Mutating a minibinder against ester cyclase

Target, ester cyclase: MAEDAKGLARRWFEEVWNKKREEAISEMFAEGREARGLPEPDSVIRGPEEFKKFYRVMVQTFPDLHVDLDDLIEEGDRVAVRWTATMTHLGDGLGYAPTKKALTLVGASFLRCEDGKIVEGVNFMDFTRLIGELKK

Starting minibinder: MEEDDDEFIKYAIKRIFSNLKLIIRYFEENGSNGSISPKKLIRILKIALDVQQQQVKDLKEILK

A model of the two together, with the target as the first chain:
């Protein structure tokens, strides 16, 4: 039985962000495909290796980052995810000295899935809260 | 302090516009072709807009 889009989305967040298995990015994000809405406005992450660069900054900065999925809406090969991330500012990977502040961020990810891999991602994150708290 | 606030405000505005562009693009590409039911489209749109509303709320709080 092939994994549906909802199942792949659950596995993506759990393996990549909660268990922090970097290699899961290559297993689940398709080569040459795009993720948008990540930290630079209007930027595009293309493929697993570019995603790993972003991932490494986030994990170094927030080693305890954890994502809870609040709602998942699946239609065909697409899934829209509403999520809440909790984290503690313990690293300097975003260019700010660690503040040790606990942060909670809301966001959404709209994913399209093919053959057990994410082939498109559009992300809506509250980076305004993130950066605003780290500047302090 | 004021110089840092200006750069942060510019970033926040750019982020809001970037997210709005992504929302518009997503629904132009996926909303008109019938691949997603209208009731699900409205639920999905609400998810994206709720994140935008939270971002504006957080911006107001940070600038207080």
């Amino acid at each position: 039985m092939a994994e549906d889009a909802k199942g792949l989305a659950r596995r993506w967040f759990e393996e990549v962000w909660n268990k922090k298995r970097e290699e899961a990015i290559s297993e689940m994000f398709a080569e040459g495909r795009e993720a948008r809405g990540l930290p630079e406005p209007d930027s595009v992450i293309r493929g697993p290796e570019e995603f790993k660069k972003f991932y490494r900054v986030m994990v170094q900065t927030f080693p305890d980052l954890h994502v809870d999925l609040d709602d998942l809406i699946e239609e065909g090969d697409r899934v829209a995810v509403r999520w809440t991330a909790t984290m503690t500012h313990l690293g300097d990977g975003l260019g700010y000295a660690p503040t040790k502040k606990a942060l909670t961020l809301v966001g959404a990810s709209f994913l399209r899935c093919e053959d057990g891999k994410i082939v498109e991602g559009v992300n809506f994150m509250d980076f305004t809260r993130l950066i605003g708290e780290l500047k302090k | 302090m004021e110089e840092d606030d200006d750069e942060f405000i510019k970033y926040a505005i750019k982020r809001i516009f970037s997210n709005l562009k992504l929302i518009i693009r997503y629904f132009e590409e996926n909303g008109s072709n019938g691949s997603i039911s209208p009731k699900k489209l409205i639920r999905i749109l609400k998810i994206a807009l709720d994140v935008q509303q939270q971002q504006v709320k957080d911006l107001k709080e940070i600038l207080k």

Every structure and outcome here is a computational prediction, not a laboratory measurement.

Trial 1 introduced F8H, F27W and Q54V into the starting binder, and the variant ranked far worse. F8 had lain against target T128, I131, G132 and K135, F27 had grazed target F110, and Q54 had touched target V106. The variant could not be placed reliably on the target, so its contacts could not show which mutation was responsible. The starting sequence remained the working design.

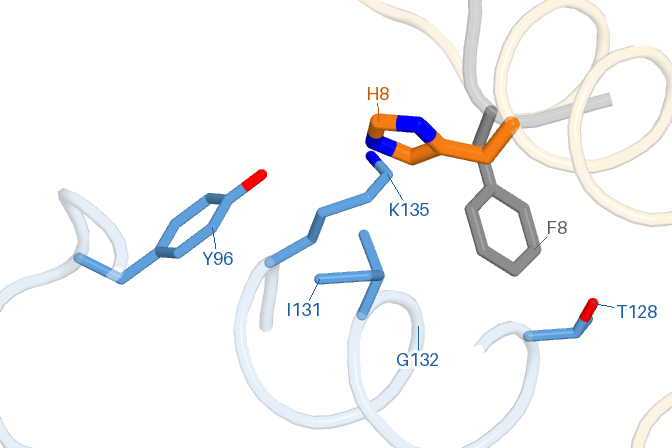
F8H laid onto the earlier pose, with the old side chain in gray, the new one in orange, and target Y96, T128, I131, G132 and K135 in blue. Here and below, any dashes link polar atoms that lie close in one sampled model; some don't hold up in repeat predictions, and the text doesn't count them.

Trial 2 combined K21I, Y26L and D58E, which together were predicted to be deleterious and were dropped. I21 gave up the lysine's salt bridge to target D42. L26 kept the contact with target F110 and added F124, while E58 moved away from the like-charged target D126 but lost the salt bridge to R129. Binder I44 and I47 also slipped off target I73. The lost charge pairs may have mattered, though no mutation was tested alone.

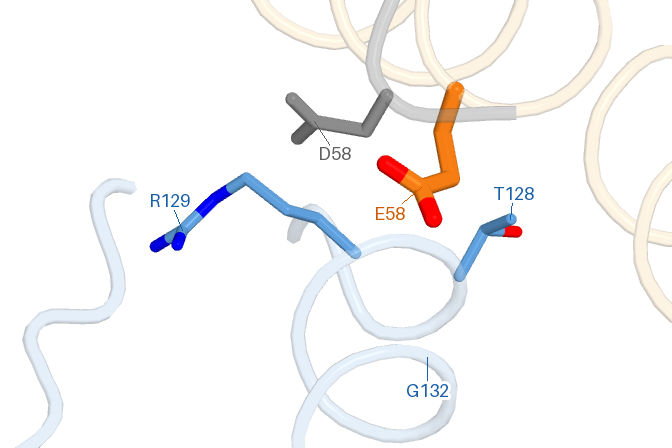
D58E beside target T128, R129 and G132, with the old binder laid onto the new pose.

In trial 3, Q55R was predicted to bind far worse. Q55, on the binder's second helix, had rested against target D126 and hydrogen-bonded to T128. With arginine there, no dependable pose emerged, suggesting that this polar site could not accommodate a longer, charged side chain.

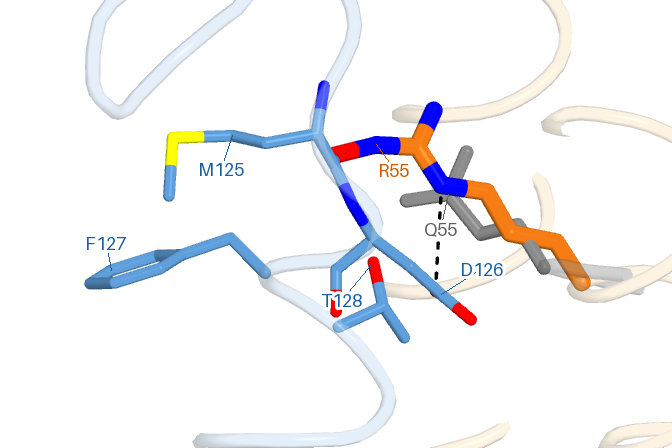
Q55R with target M125, D126, F127 and T128.

Trial 4, A12F on the first helix, ranked worse. Both alanine and phenylalanine touched target T128, but in the variant the neighboring binder residue Y11 lost its contact with target F127. The ring found no new partner and may have crowded the helix, so alanine stayed.

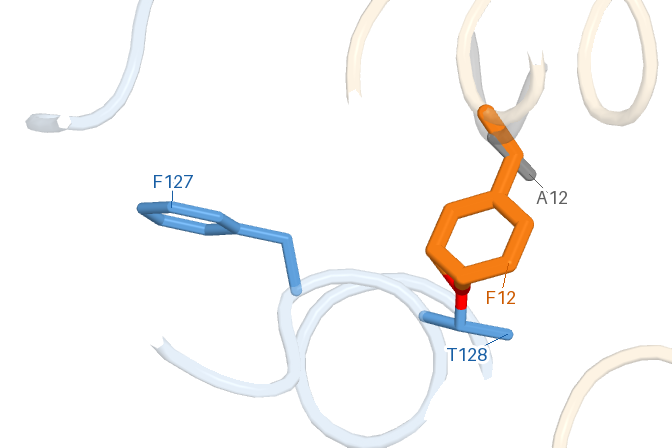
A12F next to target F127 and T128.

Trial 5 made R15K, which was predicted to be neutral and was not kept. R15, on the first helix, had hydrogen-bonded to the backbone of target G37, L38 and P39 while lying against P39 and P41. Lysine preserved all of this except the bond to P39, which apparently counted for little.

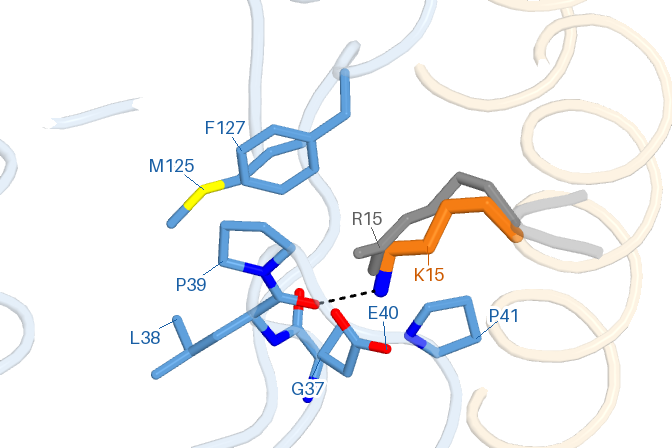
R15K with the target loop from G37 to P41, plus M125 and F127.

Trial 6 tried R15L, and it ranked better. Leucine gave up the hydrogen bonds to the target loop and instead met the ring of target F127. A charged group pays a price for leaving water, and the backbone bonds of arginine or lysine may not have repaid it, whereas leucine is readily buried beside an aromatic ring. R15L entered the working design.

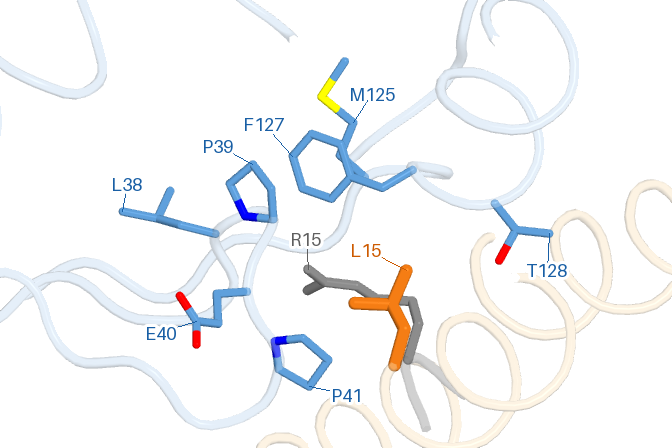
R15L among target L38, P39, P41, M125 and F127.

K40L, in trial 7, was predicted to be deleterious. K40, early in the second helix, had touched target I73 and E75, with a salt bridge to E75 and a hydrogen bond to the backbone of E74. Leucine kept the packing but neither polar interaction, and binder N30 and I44 lost packing with target R78 and I73, respectively. Here the charged tip seemed useful, and lysine was retained.

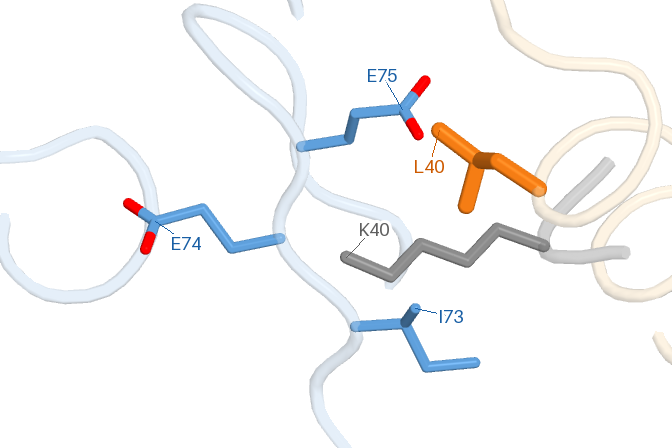
K40L alongside target I73, E74 and E75.

Trial 8 introduced D58T and was predicted to bind better. D58, late in the second helix, had held its negative charge near target D126. Threonine instead hydrogen-bonded to target D126 and R129 and nestled against T128. Relief of charge repulsion was a plausible reason for the gain, which came even though binder D5 lost a salt bridge to target K135 and binder S37 lost its bonds to target E75. The working design now carried R15L and D58T.

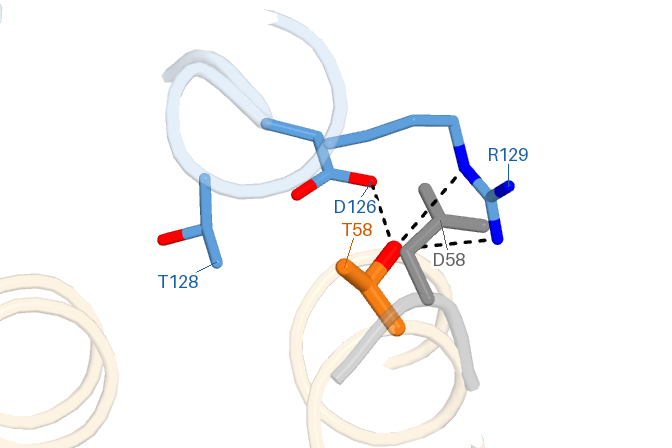
D58T with target D126, T128 and R129.

Trial 9 brought together K14Q, I36V and V51A, and ranked worse. Q14 still touched target P41, but V36, in the loop between the binder's helices, no longer reached target R78. V51 had sat against target G107, F124 and M125, whereas alanine only brushed F124. Shrinking these hydrophobic side chains probably loosened the fit, although their effects could not be separated. None was kept.

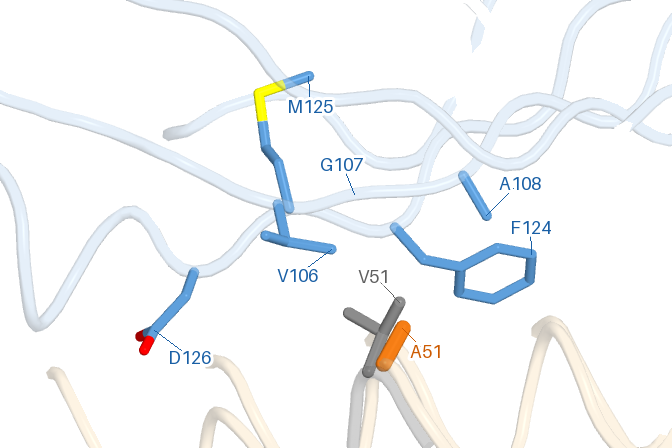
V51A near target V106 to A108 and F124 to D126.

In trial 10, the set F8H, L22F and S35D was predicted to be deleterious and was discarded. H8 hydrogen-bonded to the backbone of target T128 but lost the phenylalanine's contacts with I131, G132 and K135. F22 met the same target residues as leucine, R36, V122 and F124, and position 35 stayed at the margin, though now with an acid near target E75. Reduced coverage at position 8 was one possible cause.

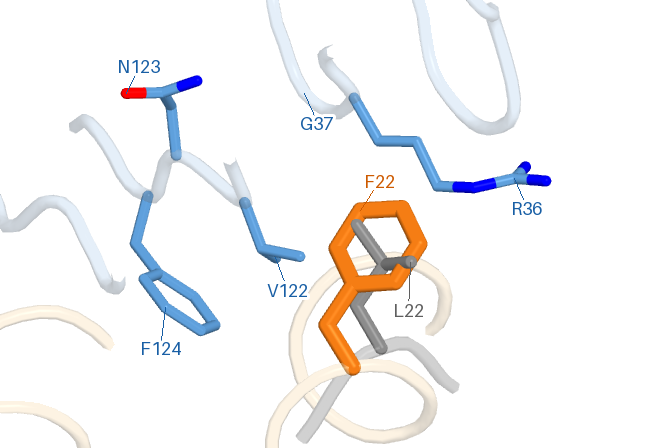
L22F with target R36, V122 and F124.

Trial 11 made I47M, Q54R and Q55N, all on the second helix, and the combination was predicted to be beneficial. M47 kept isoleucine's contacts with target I73, R82 and F110 and extended to D71 and A80. Where Q54 had only skimmed target D126, R54 formed a salt bridge with it and touched V106, although it also approached the like-charged R129. N55 hydrogen-bonded to the backbone of target M125 and T128 and to the T128 side chain. Binder T58 lost its hydrogen bonds, and binder L15 left target F127 while remaining against P41. Broader packing, charge pairing and a compact amide could each have helped, so the credit belonged to the group. All three joined the working design.

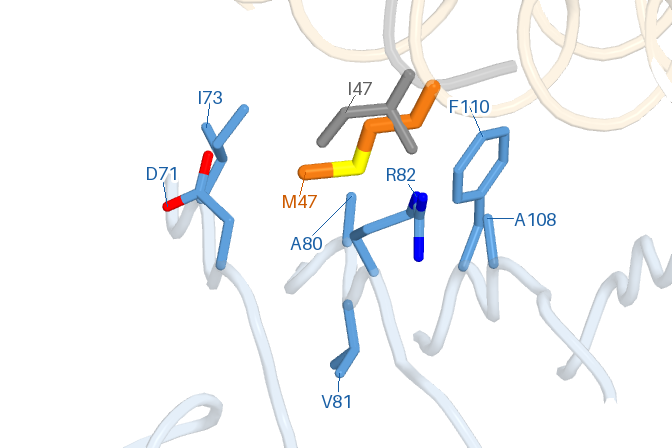
I47M among target D71, I73, A80, R82 and F110.

With A48V, trial 12 ranked far worse. A48, in the middle of the second helix, faced target F110 and F124. Valine touched the same rings, but binder M47 lost its contact with target F110. That change looked small for so large a penalty; perhaps the helix sat too close to the target to admit a branched side chain. Alanine was kept.

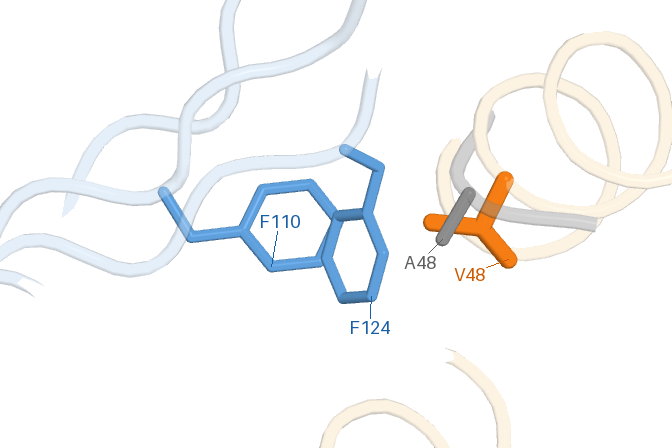
A48V facing target F110 and F124.

Trial 13, E2S, was predicted to be neutral. Neither glutamate nor serine made a lasting contact with the target from this spot at the binder's N terminus, and the working design was unchanged.

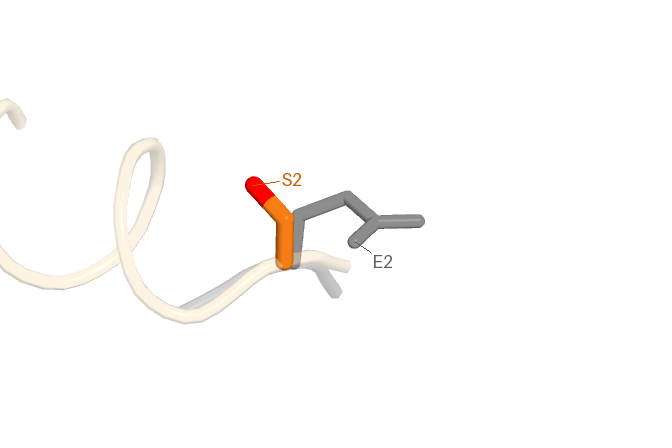
E2S, with no target residue close enough to be drawn.

Trial 14 combined S18N, N30S and S35L; the variant was predicted to bind worse and was set aside. S18 had hydrogen-bonded to both the side chain and the backbone of target D42, and asparagine traded these for a bond to the backbone of P41. S30 still touched target R78 but lacked the asparagine's hydrogen bond, and L35 hardly reached target E75. The loss may have come from polar side chains whose lengths no longer matched their partners.

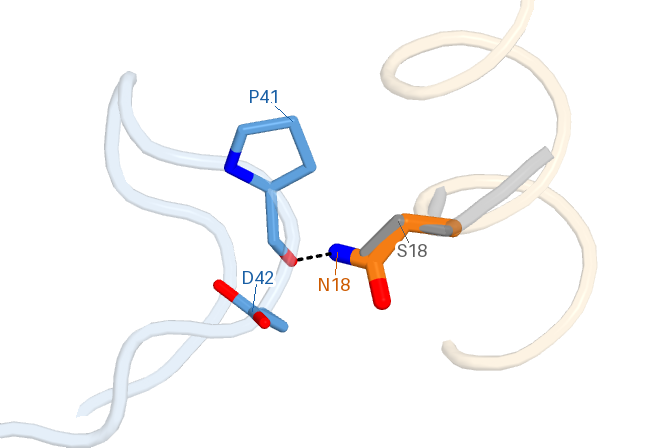
S18N beside target P41 and D42.

F8Y, in trial 15, ranked about the same and was not adopted. Tyrosine maintained the contacts with target I131, G132 and K135 and hydrogen-bonded to the backbone of T128 and G132. Histidine had covered less of this target helix, so a large aromatic face seemed more relevant here than added hydrogen bonds.

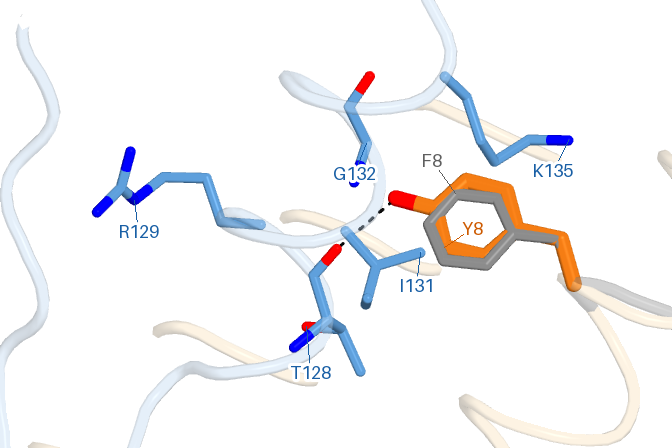
F8Y with target T128, I131, G132 and K135.

Trial 16 tested K14R, which was predicted to be neutral. Arginine stayed against target P41 and added a salt bridge to target E40. Charge pairs open to water often contribute little, which may have been the case here, and K14 remained.

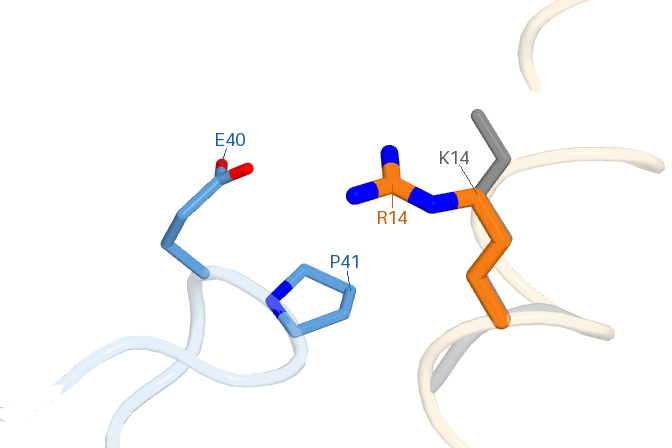
K14R next to target E40 and P41.

Trial 17 made I36K, S37K and M47I, and was predicted to be strongly deleterious. In the working design, I36 had leaned on target R78, S37 had hydrogen-bonded to target E75, and M47 had reached across the target's strands. The variant had no reliable placement and was dropped. Earlier designs had docked with I47, so suspicion fell on the loop lysines, especially a positive charge beside target R78, but the trial did not isolate them.

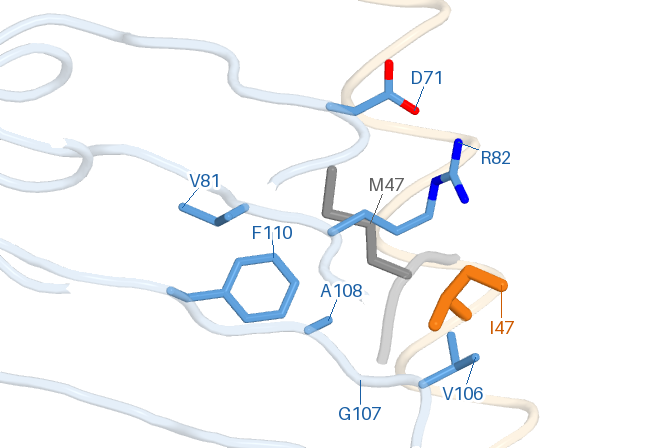
M47I with target D71, R82, A108 and F110.

In trial 18, I23W ranked far worse and was rejected. Both side chains touched target F124 from the first helix, but in the variant binder R54 lost its salt bridge to target D126. The bulky indole may have shifted the binder enough to disturb the other helix, though the contacts alone did not explain the size of the drop.

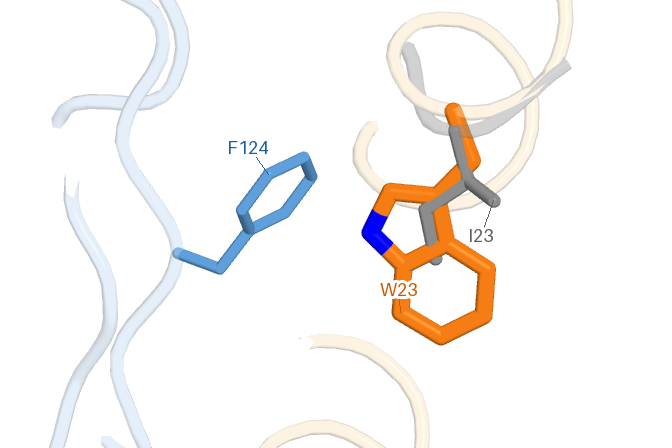
I23W beside target F124.

Trial 19, D4R, left the ranking about the same and was not carried forward. D4 had made only glancing contact with target K135, and arginine found no consistent partner, so even a charge reversal seemed unimportant at this edge.

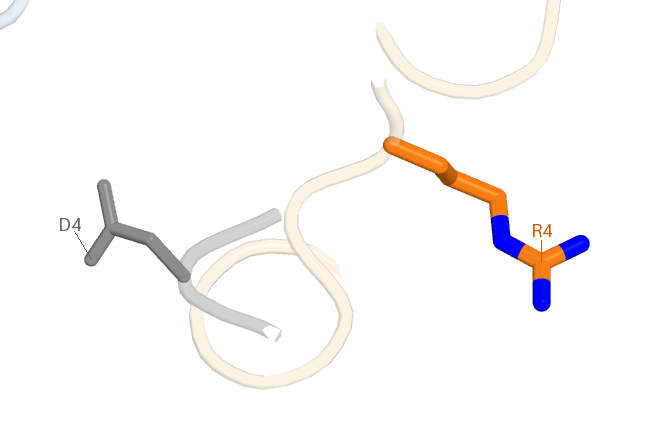
D4R with the old binder laid onto the new pose and no target residue close enough to be drawn.

The best design overall was the one from trial 11, carrying R15L, I47M, Q54R, Q55N and D58T. It ranked far better than the start, and its interface was predicted with confidence.

Final design: MEEDDDEFIKYAIKLIFSNLKLIIRYFEENGSNGSISPKKLIRILKMALDVQQRNVKTLKEILK

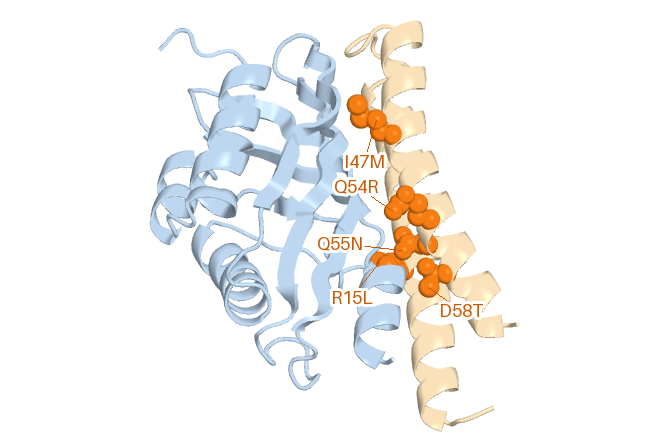
The final complex, with the target in pale blue, the binder in pale orange and the side chains that differ from the start as orange spheres.

Taken together, the predictions favored a closely fitted hydrophobic center against the target's strands. Binder L22, I23, Y26, I44, M47, A48 and V51 covered the surface around target I73, F110, V122 and F124. Size mattered: valine at binder position 48 and tryptophan at 23 were each strongly disfavored, as was phenylalanine at 12 to a lesser degree. Methionine at 47 and valine at 51 looked suitable, though the evidence came only from combined mutations. Toward one end of the interface, binder position 8 accepted either phenylalanine or tyrosine against the target helix, and position 15 favored leucine over arginine or lysine.

Around that center, the predictions favored polar groups matched to their neighbors. Near target D126, T128 and R129, this meant uncharged threonine in place of aspartate at binder position 58, along with R54 and N55, whose benefit was seen only together with M47. Arginine at 55 was one to avoid. Binder K40 ranked better than leucine beside target E74 and E75, and combined trials suggested preserving binder S18 and K21 at target D42, N30 and I36 at target R78, and S37 at target E75, while keeping lysines out of positions 36 and 37. The predictions did not reward the mutations at binder positions 2 and 4, or extra polar contacts at 8 and 14.